# Reshaping a helical minibinder against a GIY-YIG domain protein

Our target was a GIY-YIG domain-containing protein from Pedobacter, possibly just one domain of it.

Target sequence: MMSIKKNLPLRRPLWIKDIKMEEKLNITHENLISNEDFIEFLDKRMLGNIGEGPWKSLTICHGEECFEHYGVTTYQQIRRKFESVKNLAGVYAYFIKNQKTECIYIGVSKNLSERIYQHLLESCNAWGHPRYKEAFKNYRGEVDFYYLPLGDQSKDCDYLRSIVEKILQVKYKPILHSIKL

We began with a 73-residue minibinder: MKEIYKKHLKKIIKLLEKYNKKREKLKEKIFASDDPKEKNELYDQILDLKNEEDKEVRKIFEEMDEEIEKAKQ

Backbone model:
């Protein structure tokens, strides 16, 4: 089984692809500034409120409690629980369960299932960068995961997702995104 | 109001490109390394770059907000 570090989906396979079409928003890097729909979106500072409108949700169980929660015994079995968002690119947010005012973390990924798995491993102190493991181990048990599918695997859509991520970080001030994590 | 948004969006895009180039250089070194300690140090640098980028983007958003508020007066 390849480790999560060796399989970081944002770094290698997706940088080679030259896919410039965005089926949902029809936005590319070259026209991002001039896209009137995106500019109107920025004017309202909104993708809507997280957890409303186009946002989708999952409940995720962090920490080693995940094994009992999902009824499995291995991390690879846990990984398979997130197939519904495999290869789905988007913006995501973790909130404390049932508390829409307590945003834990906001991020982006070209593969949401792998990113969920990565943060779950961090919450178990099983794998990941020490800064992330230290941060996520404090958010055990059930958490709310909201996501907005956005763009494809192309570099142009990476910038789109990054801009949206930054806007949401300013709006929600997630607990784990204050300086130095 | 559109011109204020466009101006600041251009700044943000340039900033994202600048930091993305720096991070890609580090990612190439990570890919080439066989030393887990070196990989962790390089990941630390990538995280530091992300924090720097976040701080600079936050300043741009603050400047944009100020301009928008002035334009509403």
């Amino acid at each position: 089984m390849m480790s999560i570090k060796k399989n970081l989906p944002l770094r290698r396979p997706l940088w080679i692809k030259d896919i410039k079409m965005e089926e949902k928003l029809n936005i590319t890097h070259e026209n991002l500034i001039s896209n009137e729909d995106f500019i109107e979106f920025l004017d309202k500072r909104m993708l809507g409120n997280i957890g409303e409108g186009p946002w989708k949700s999952l409940t995720i169980c962090h920490g080693e409690e995940c094994f009992e929660h999902y009824g499995v015994t291995t991390y690879q079995q846990i990984r398979r629980k997130f197939e519904s968002v495999k290869n789905l690119a988007g913006v995501y947010a973790y909130f404390i369960k049932n508390q829409k005012t307590e945003c834990i973390y906001i991020g982006v990924s070209k593969n949401l299932s792998e990113r969920i798995y990565q943060h779950l491993l961090e919450s178990c102190n099983a794998w990941g960068h020490p800064r992330y493991k230290e941060a996520f181990k404090n958010y055990r048990g059930e958490v709310d995961f909201y996501y907005l599918p956005l763009g494809d695997q192309s570099k142009d859509c990476d910038y789109l997702r990054s801009i949206v991520e930054k806007i949401l970080q300013v709006k929600y001030k997630p607990i784990l995104h204050s300086i130095k994590l | 109001m559109k011109e204020i948004y466009k101006k600041h969006l251009k700044k943000i895009i340039k900033l994202l490109e600048k930091y993305n180039k720096k991070r890609e250089k580090l990612k190439e070194k990570i890919f080439a390394s066989d030393d887990p300690k070196e990989k962790n140090e390089l990941y630390d640098q990538i995280l530091d770059l992300k924090n720097e980028e976040d701080k600079e983007v936050r300043k741009i958003f603050e400047e944009m907000d100020e301009e928008i508020e002035k334009a509403k007066q």

The site on the target was largely helical. It combined a nonpolar stretch including Ile33, Ile39, Ile163 and Ile167, a cluster formed by His129, Arg131 and Tyr132, and charged residues such as Asp43 and Lys166. The binder met it with two helices.

All structures and effects here were computed, not measured in experiments. Each round modified the best design so far and was judged against it. Replacements were always in the binder.

## Serine in place of Asn20

Asn20, on the first helix, only grazed the target's Tyr159. Putting serine there was predicted to boost binding, and we kept it. Serine brushed the target's Lys155 and Tyr159, and the binder shifted its pose. The smaller side chain may have let the helix settle, though such light contacts explain little.

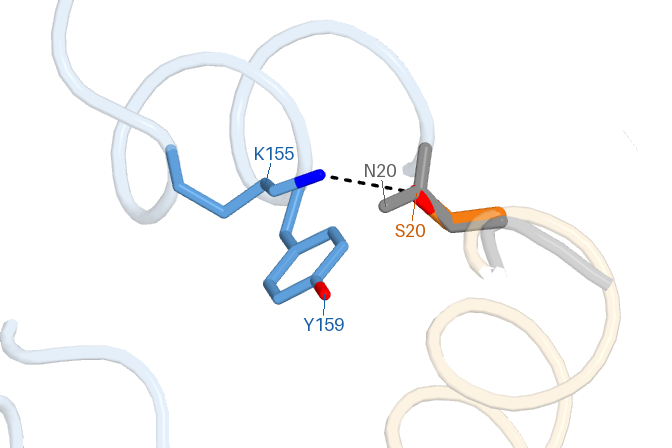
Serine in place of Asn20 near the target's Lys155 and Tyr159, with the old binder laid onto the new pose, the old side chain gray, the new orange and target residues blue. In every panel, a dashed line is a polar contact in that particular model; some don't hold up in repeat predictions, and the text doesn't count them.

## Serine in place of Asp44, isoleucine in place of Leu47

On the second helix, Asp44 lay against the target's His129 and formed a salt bridge with Arg131, while Leu47 touched both and Tyr132. The paired replacements were expected to enhance affinity and were carried forward.

Serine hydrogen-bonded to His129, isoleucine kept all three of leucine's partners, and the binder's Tyr43 reached Tyr132. A closer fit may have outweighed the lost salt bridge, but neither edit can be credited separately.

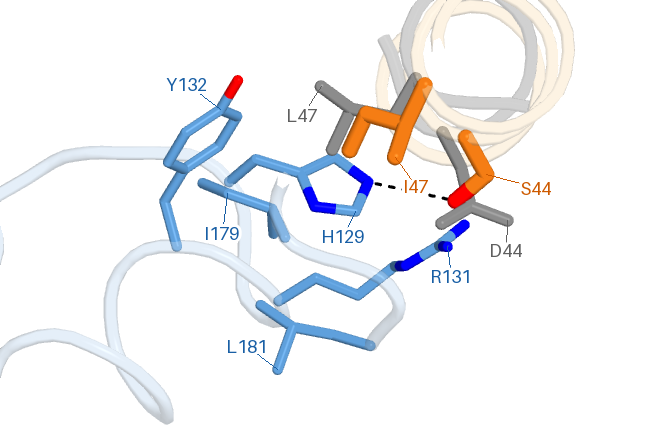
Serine in place of Asp44 and isoleucine in place of Leu47, by the target's His129, Arg131 and Tyr132.

## Aspartate in place of Lys37

Lys37, on the second helix, had no lasting contact with the target. Reversing its charge left predicted binding essentially unchanged, so lysine stayed. Aspartate found no partner either, as one might expect outside the interface.

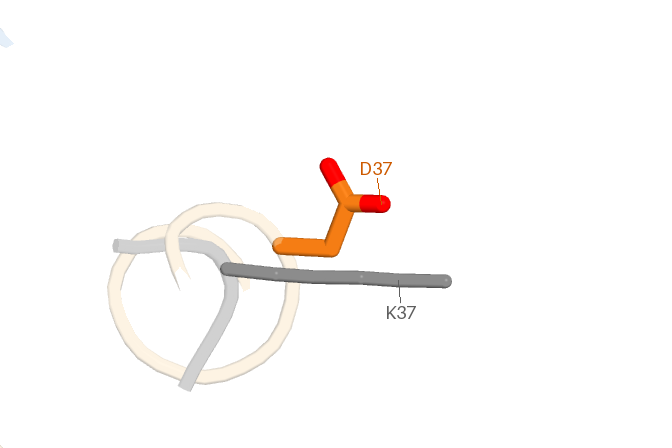
Aspartate in place of Lys37, with no target residue near enough to draw.

## Phenylalanine in place of Ile47

Ile47 nestled against the target's His129, Arg131 and Tyr132. Phenylalanine was predicted to diminish binding sharply. The ring kept the latter two but lost His129, and the hydrogen bonds from the binder's Asn40 and Ser44 to that histidine disappeared. Its bulk probably disrupted the whole cluster.

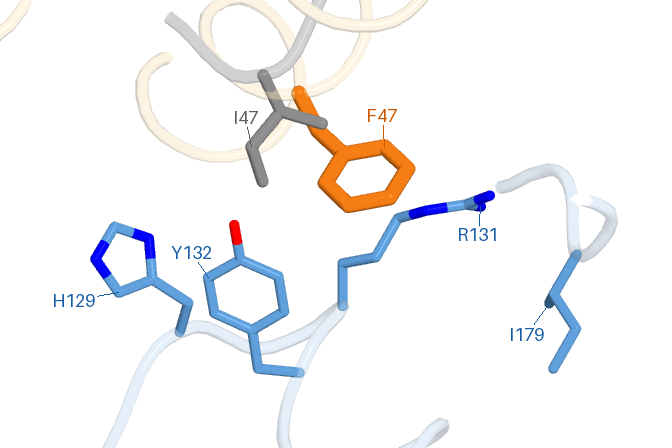
Phenylalanine in place of Ile47, beside the target's His129, Arg131 and Tyr132.

## Lysine in place of Tyr5

Tyr5, early in the first helix, covered the target's Ile39, Leu42 and Asp43 and hydrogen-bonded to the aspartate. This replacement was expected to hurt. Lysine formed a salt bridge with Asp43 and still touched Ile39, but lost Leu42. A flexible charged chain likely covered this surface less well than a ring.

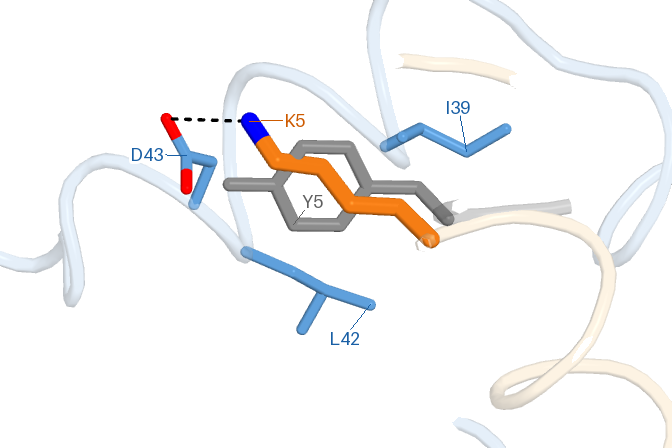
Lysine in place of Tyr5, with the target's Ile39, Leu42 and Asp43.

## Aspartate in place of Lys37, glutamine in place of Asn40

Lys37 had no partner, whereas Asn40 made a backbone hydrogen bond with the target's His129. Together the replacements were expected to reduce affinity greatly. Neither new residue held a contact, and the binder's Ser44 also lost His129. Since the aspartate alone had been neutral, the longer glutamine was the likely cause.

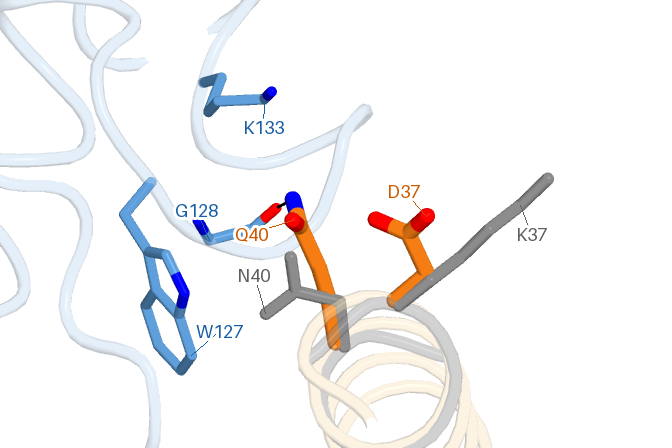
Glutamine in place of Asn40 and aspartate in place of Lys37, with the target's Trp127, Gly128 and Lys133 and the old binder laid onto the new pose.

## Aspartate in place of Glu24, lysine in place of Met64

Glu24, on the first helix, formed a salt bridge with the target's Lys155, and Met64, on the second, skimmed its Arg45. This pair was predicted to boost binding, giving a new best design so far.

Aspartate preserved the bridge, and lysine added one to the target's Asp43, despite sitting near the positive Arg45. The binder's Tyr5 let go of Leu42. The extra charge pair is a plausible reason for the gain, although the edits were never separated.

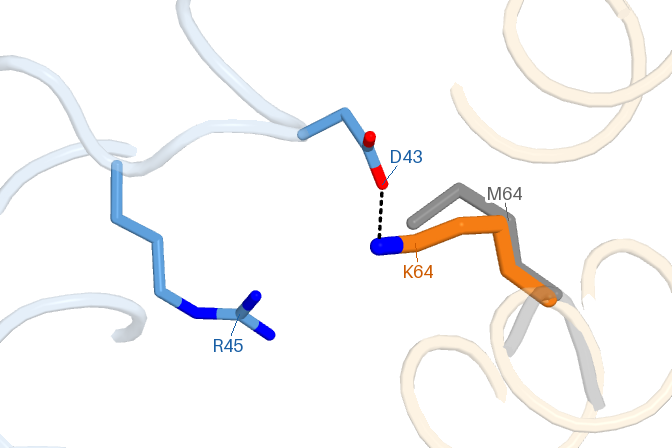
Lysine in place of Met64, near the target's Asp43 and Arg45.

## Lysine in place of Glu17, threonine in place of Arg58

Glu17, on the first helix, hydrogen-bonded to the target's His29 and leaned on Tyr159. Arg58, on the second, hydrogen-bonded to its His177. Predicted binding fell steeply with these replacements. Lysine kept His29 but left Tyr159, and threonine, apparently too short for His177, merely grazed Val170. This round alone could not apportion the loss.

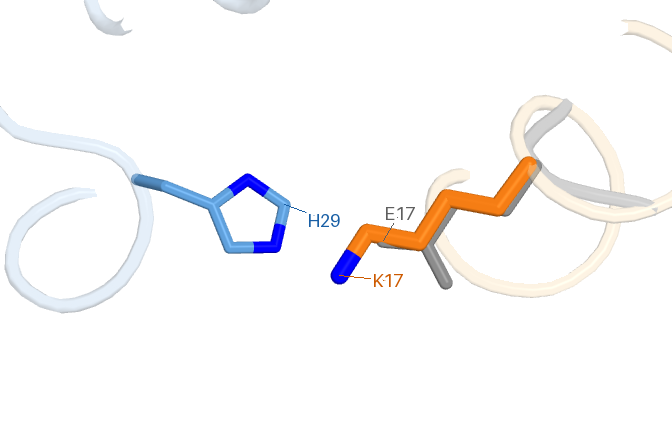
Lysine in place of Glu17 by the target's His29, with the old binder laid onto the new pose.

## Phenylalanine in place of Asn51

Asn51, midway along the second helix, lightly touched the target's Ile179 and Lys180. Phenylalanine here was expected to reduce affinity. It reached the target's Arg131, Tyr132 and Leu176, but the pose shifted, and the binder's Asn40 lost His129 while Ile47 lost Arg131. The ring seemingly gained its contacts at its neighbors' expense.

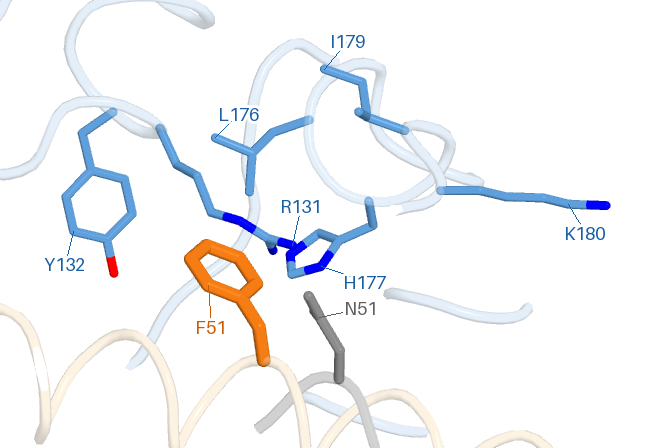
Phenylalanine in place of Asn51, among the target's Arg131, Tyr132, Leu176 and Ile179.

## Glutamine in place of Asp54

Asp54, on the second helix, formed a salt bridge with the target's Lys166. The replacement was expected to hurt badly. Glutamine hydrogen-bonded to the target's His177 instead, and the bridge from the binder's Lys50 to Glu165 also vanished. A negative charge was probably needed beside Lys166, particularly with the positive Lys50 so close.

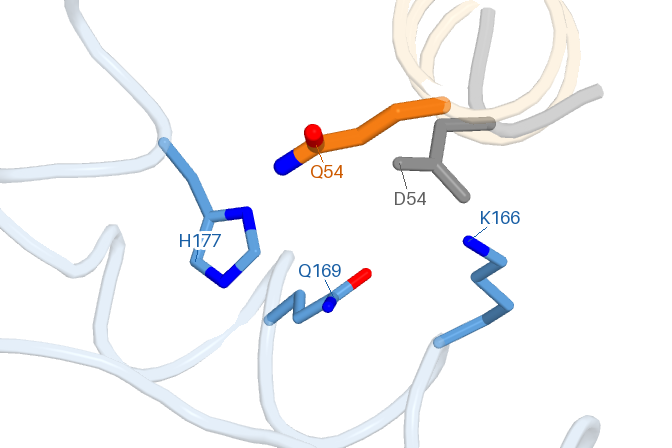
Glutamine in place of Asp54, with the target's Lys166, Gln169 and His177.

## Leucine in place of Lys2, threonine in place of Asp54

Lys2, at the start of the first helix, rested on the target's Glu36, and Asp54 paired with its Lys166. The combination was predicted to diminish binding. Leucine still touched Glu36, while threonine offered Lys166 only a neutral hydrogen bond, presumably a poor substitute for the salt bridge.

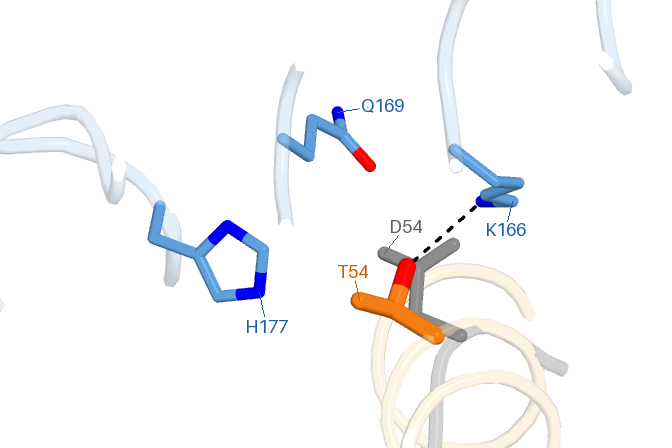
Threonine in place of Asp54, near the target's Lys166, Gln169 and His177.

## Arginine in place of Lys50, leucine in place of Phe61

On the second helix, Lys50 bridged to the target's Glu165, and Phe61 lay across its Lys166, Ile167 and Val170. Affinity was expected to decline with this pair. Arginine traded the bridge for a hydrogen bond to the target's Tyr132, and leucine kept the same partners with a smaller surface. Either could have contributed.

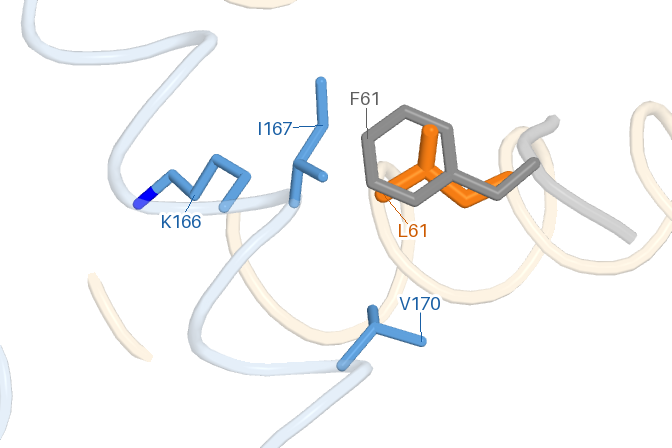
Leucine in place of Phe61, against the target's Lys166, Ile167 and Val170.

## Threonine in place of Asp54

This round changed only Asp54, the salt-bridge partner of the target's Lys166. A large drop in binding was predicted. Threonine again hydrogen-bonded to Lys166, and the binder's Ser44 switched from His129 to Arg131. Two neutral residues had now fared poorly here, supporting a need for the charge. Leucine at position 2 may have softened the earlier loss, though its contacts did not show how.

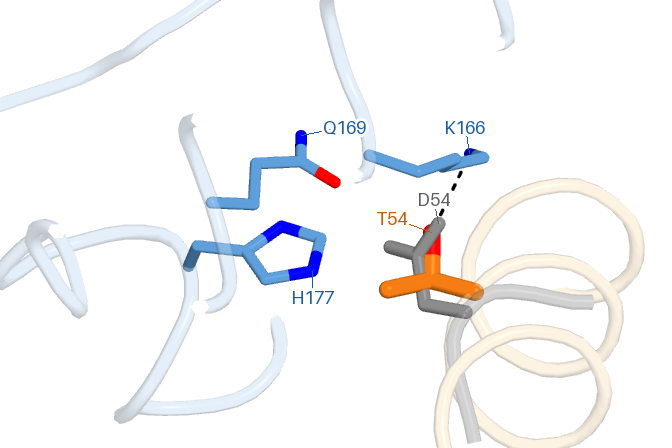
Threonine alone in place of Asp54, with the target's Lys166, Gln169 and His177.

## Valine in place of Ile47, arginine in place of Lys50

Ile47 spanned the target's His129, Arg131 and Tyr132, and Lys50 paired with its Glu165. These replacements were expected to reduce affinity markedly. Arginine kept the bridge this time, but valine reached only His129, and the binder's Asn40 and Ser44 lost their hydrogen bonds. Valine may have been too small, although it was not tested alone.

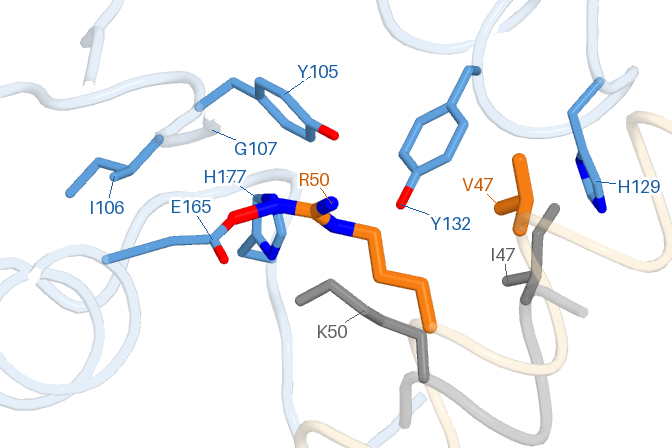
Valine in place of Ile47 and arginine in place of Lys50, with the target's His129, Tyr132 and Glu165.

## Asparagine in place of Ser44

Ser44 hydrogen-bonded to the target's His129. Asparagine was predicted to diminish binding substantially. It kept that bond and also pressed against the histidine, but the backbone bond involving the binder's Asn40 was lost. The larger side chain may have crowded this spot, consistent with the earlier gain when serine succeeded aspartate.

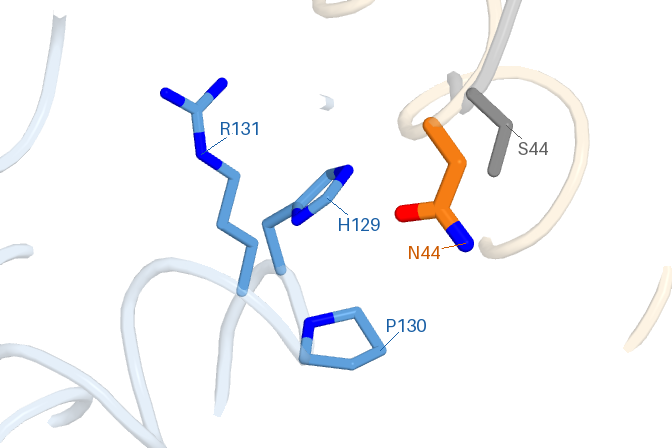
Asparagine in place of Ser44, beside the target's His129, Pro130 and Arg131.

## Arginine in place of Lys50, threonine in place of Arg58

Lys50 engaged the target's Glu165, and Arg58 its His177. Changing both was expected to hurt considerably. Arginine turned to the target's Tyr132, threonine only brushed Val170, and the binder's Ile12 and Leu16 came off Ile163. Losing two polar links may have loosened the first helix as well.

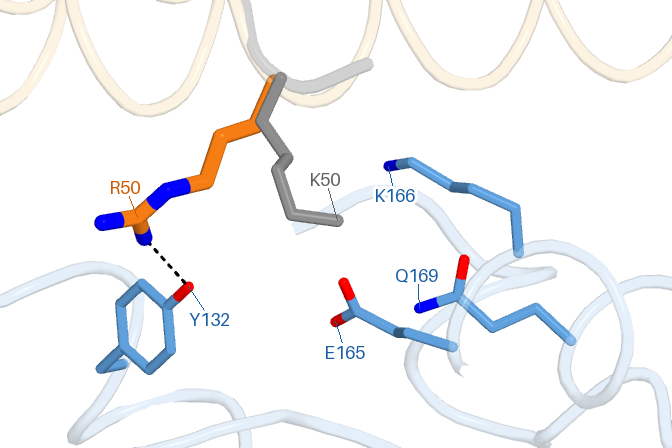
Arginine in place of Lys50, near the target's Tyr132, Glu165 and Lys166.

## Lysine in place of Glu17

Here the sole replacement was at Glu17, which contacted the target's His29 and Tyr159. Expected affinity stayed about the same, and glutamate was retained. Lysine kept Tyr159 without the hydrogen bond to His29, so that bond seemed dispensable. This pointed to threonine at position 58 as the likelier source of their earlier joint loss.

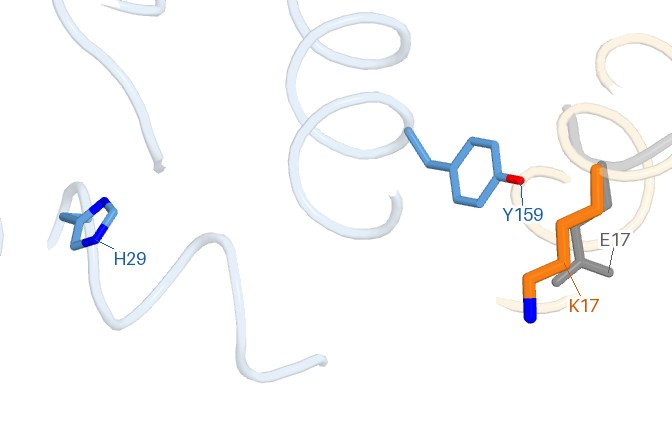
Lysine in place of Glu17, with the target's His29 and Tyr159.

## What this target wanted from a binder

The best design overall carried Ser20, Asp24, Ser44, Ile47 and Lys64. It was predicted to bind far better than the starting design, with a confidently modelled interface.

Final sequence: MKEIYKKHLKKIIKLLEKYSKKRDKLKEKIFASDDPKEKNELYSQIIDLKNEEDKEVRKIFEEKDEEIEKAKQ

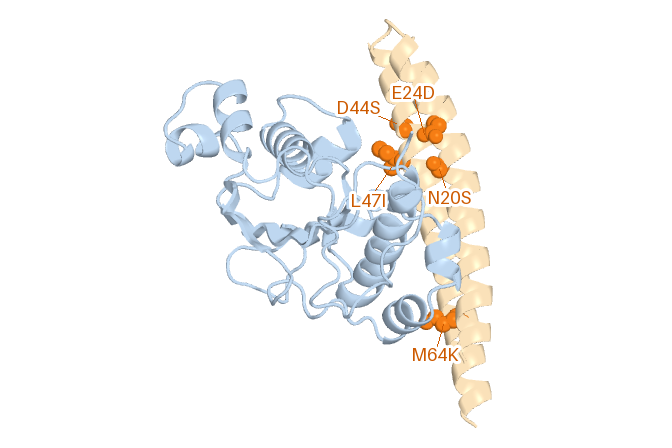
The final complex, with the target pale blue, the binder pale orange and side chains differing from the start as orange spheres.

Around the target's His129, Arg131 and Tyr132, the predictions favored a close fit from the binder's second helix: asparagine at 40, a small serine at 44 and a medium-sized isoleucine at 47. Larger residues at these positions, or a ring at 51, were disfavored.

Farther along, they most clearly favored a negative charge at binder position 54, facing the target's Lys166, over neutral polar residues. Evidence from paired edits also supported keeping Lys50 for Glu165, the long Arg58 for His177, Phe61 over Ile167 and Val170, and Lys64 for Asp43.

On the first helix, the predictions favored tyrosine over lysine at 5 and a small residue at 20, while nonpolar Leu9, Ile12, Ile13 and Leu16 covered the target's Ile33 and Ile163. Binder positions 17 and 37 tolerated charge reversal. The main thing to avoid was buying a new contact at the cost of the modelled fit around His129 or the charge pair with Lys166.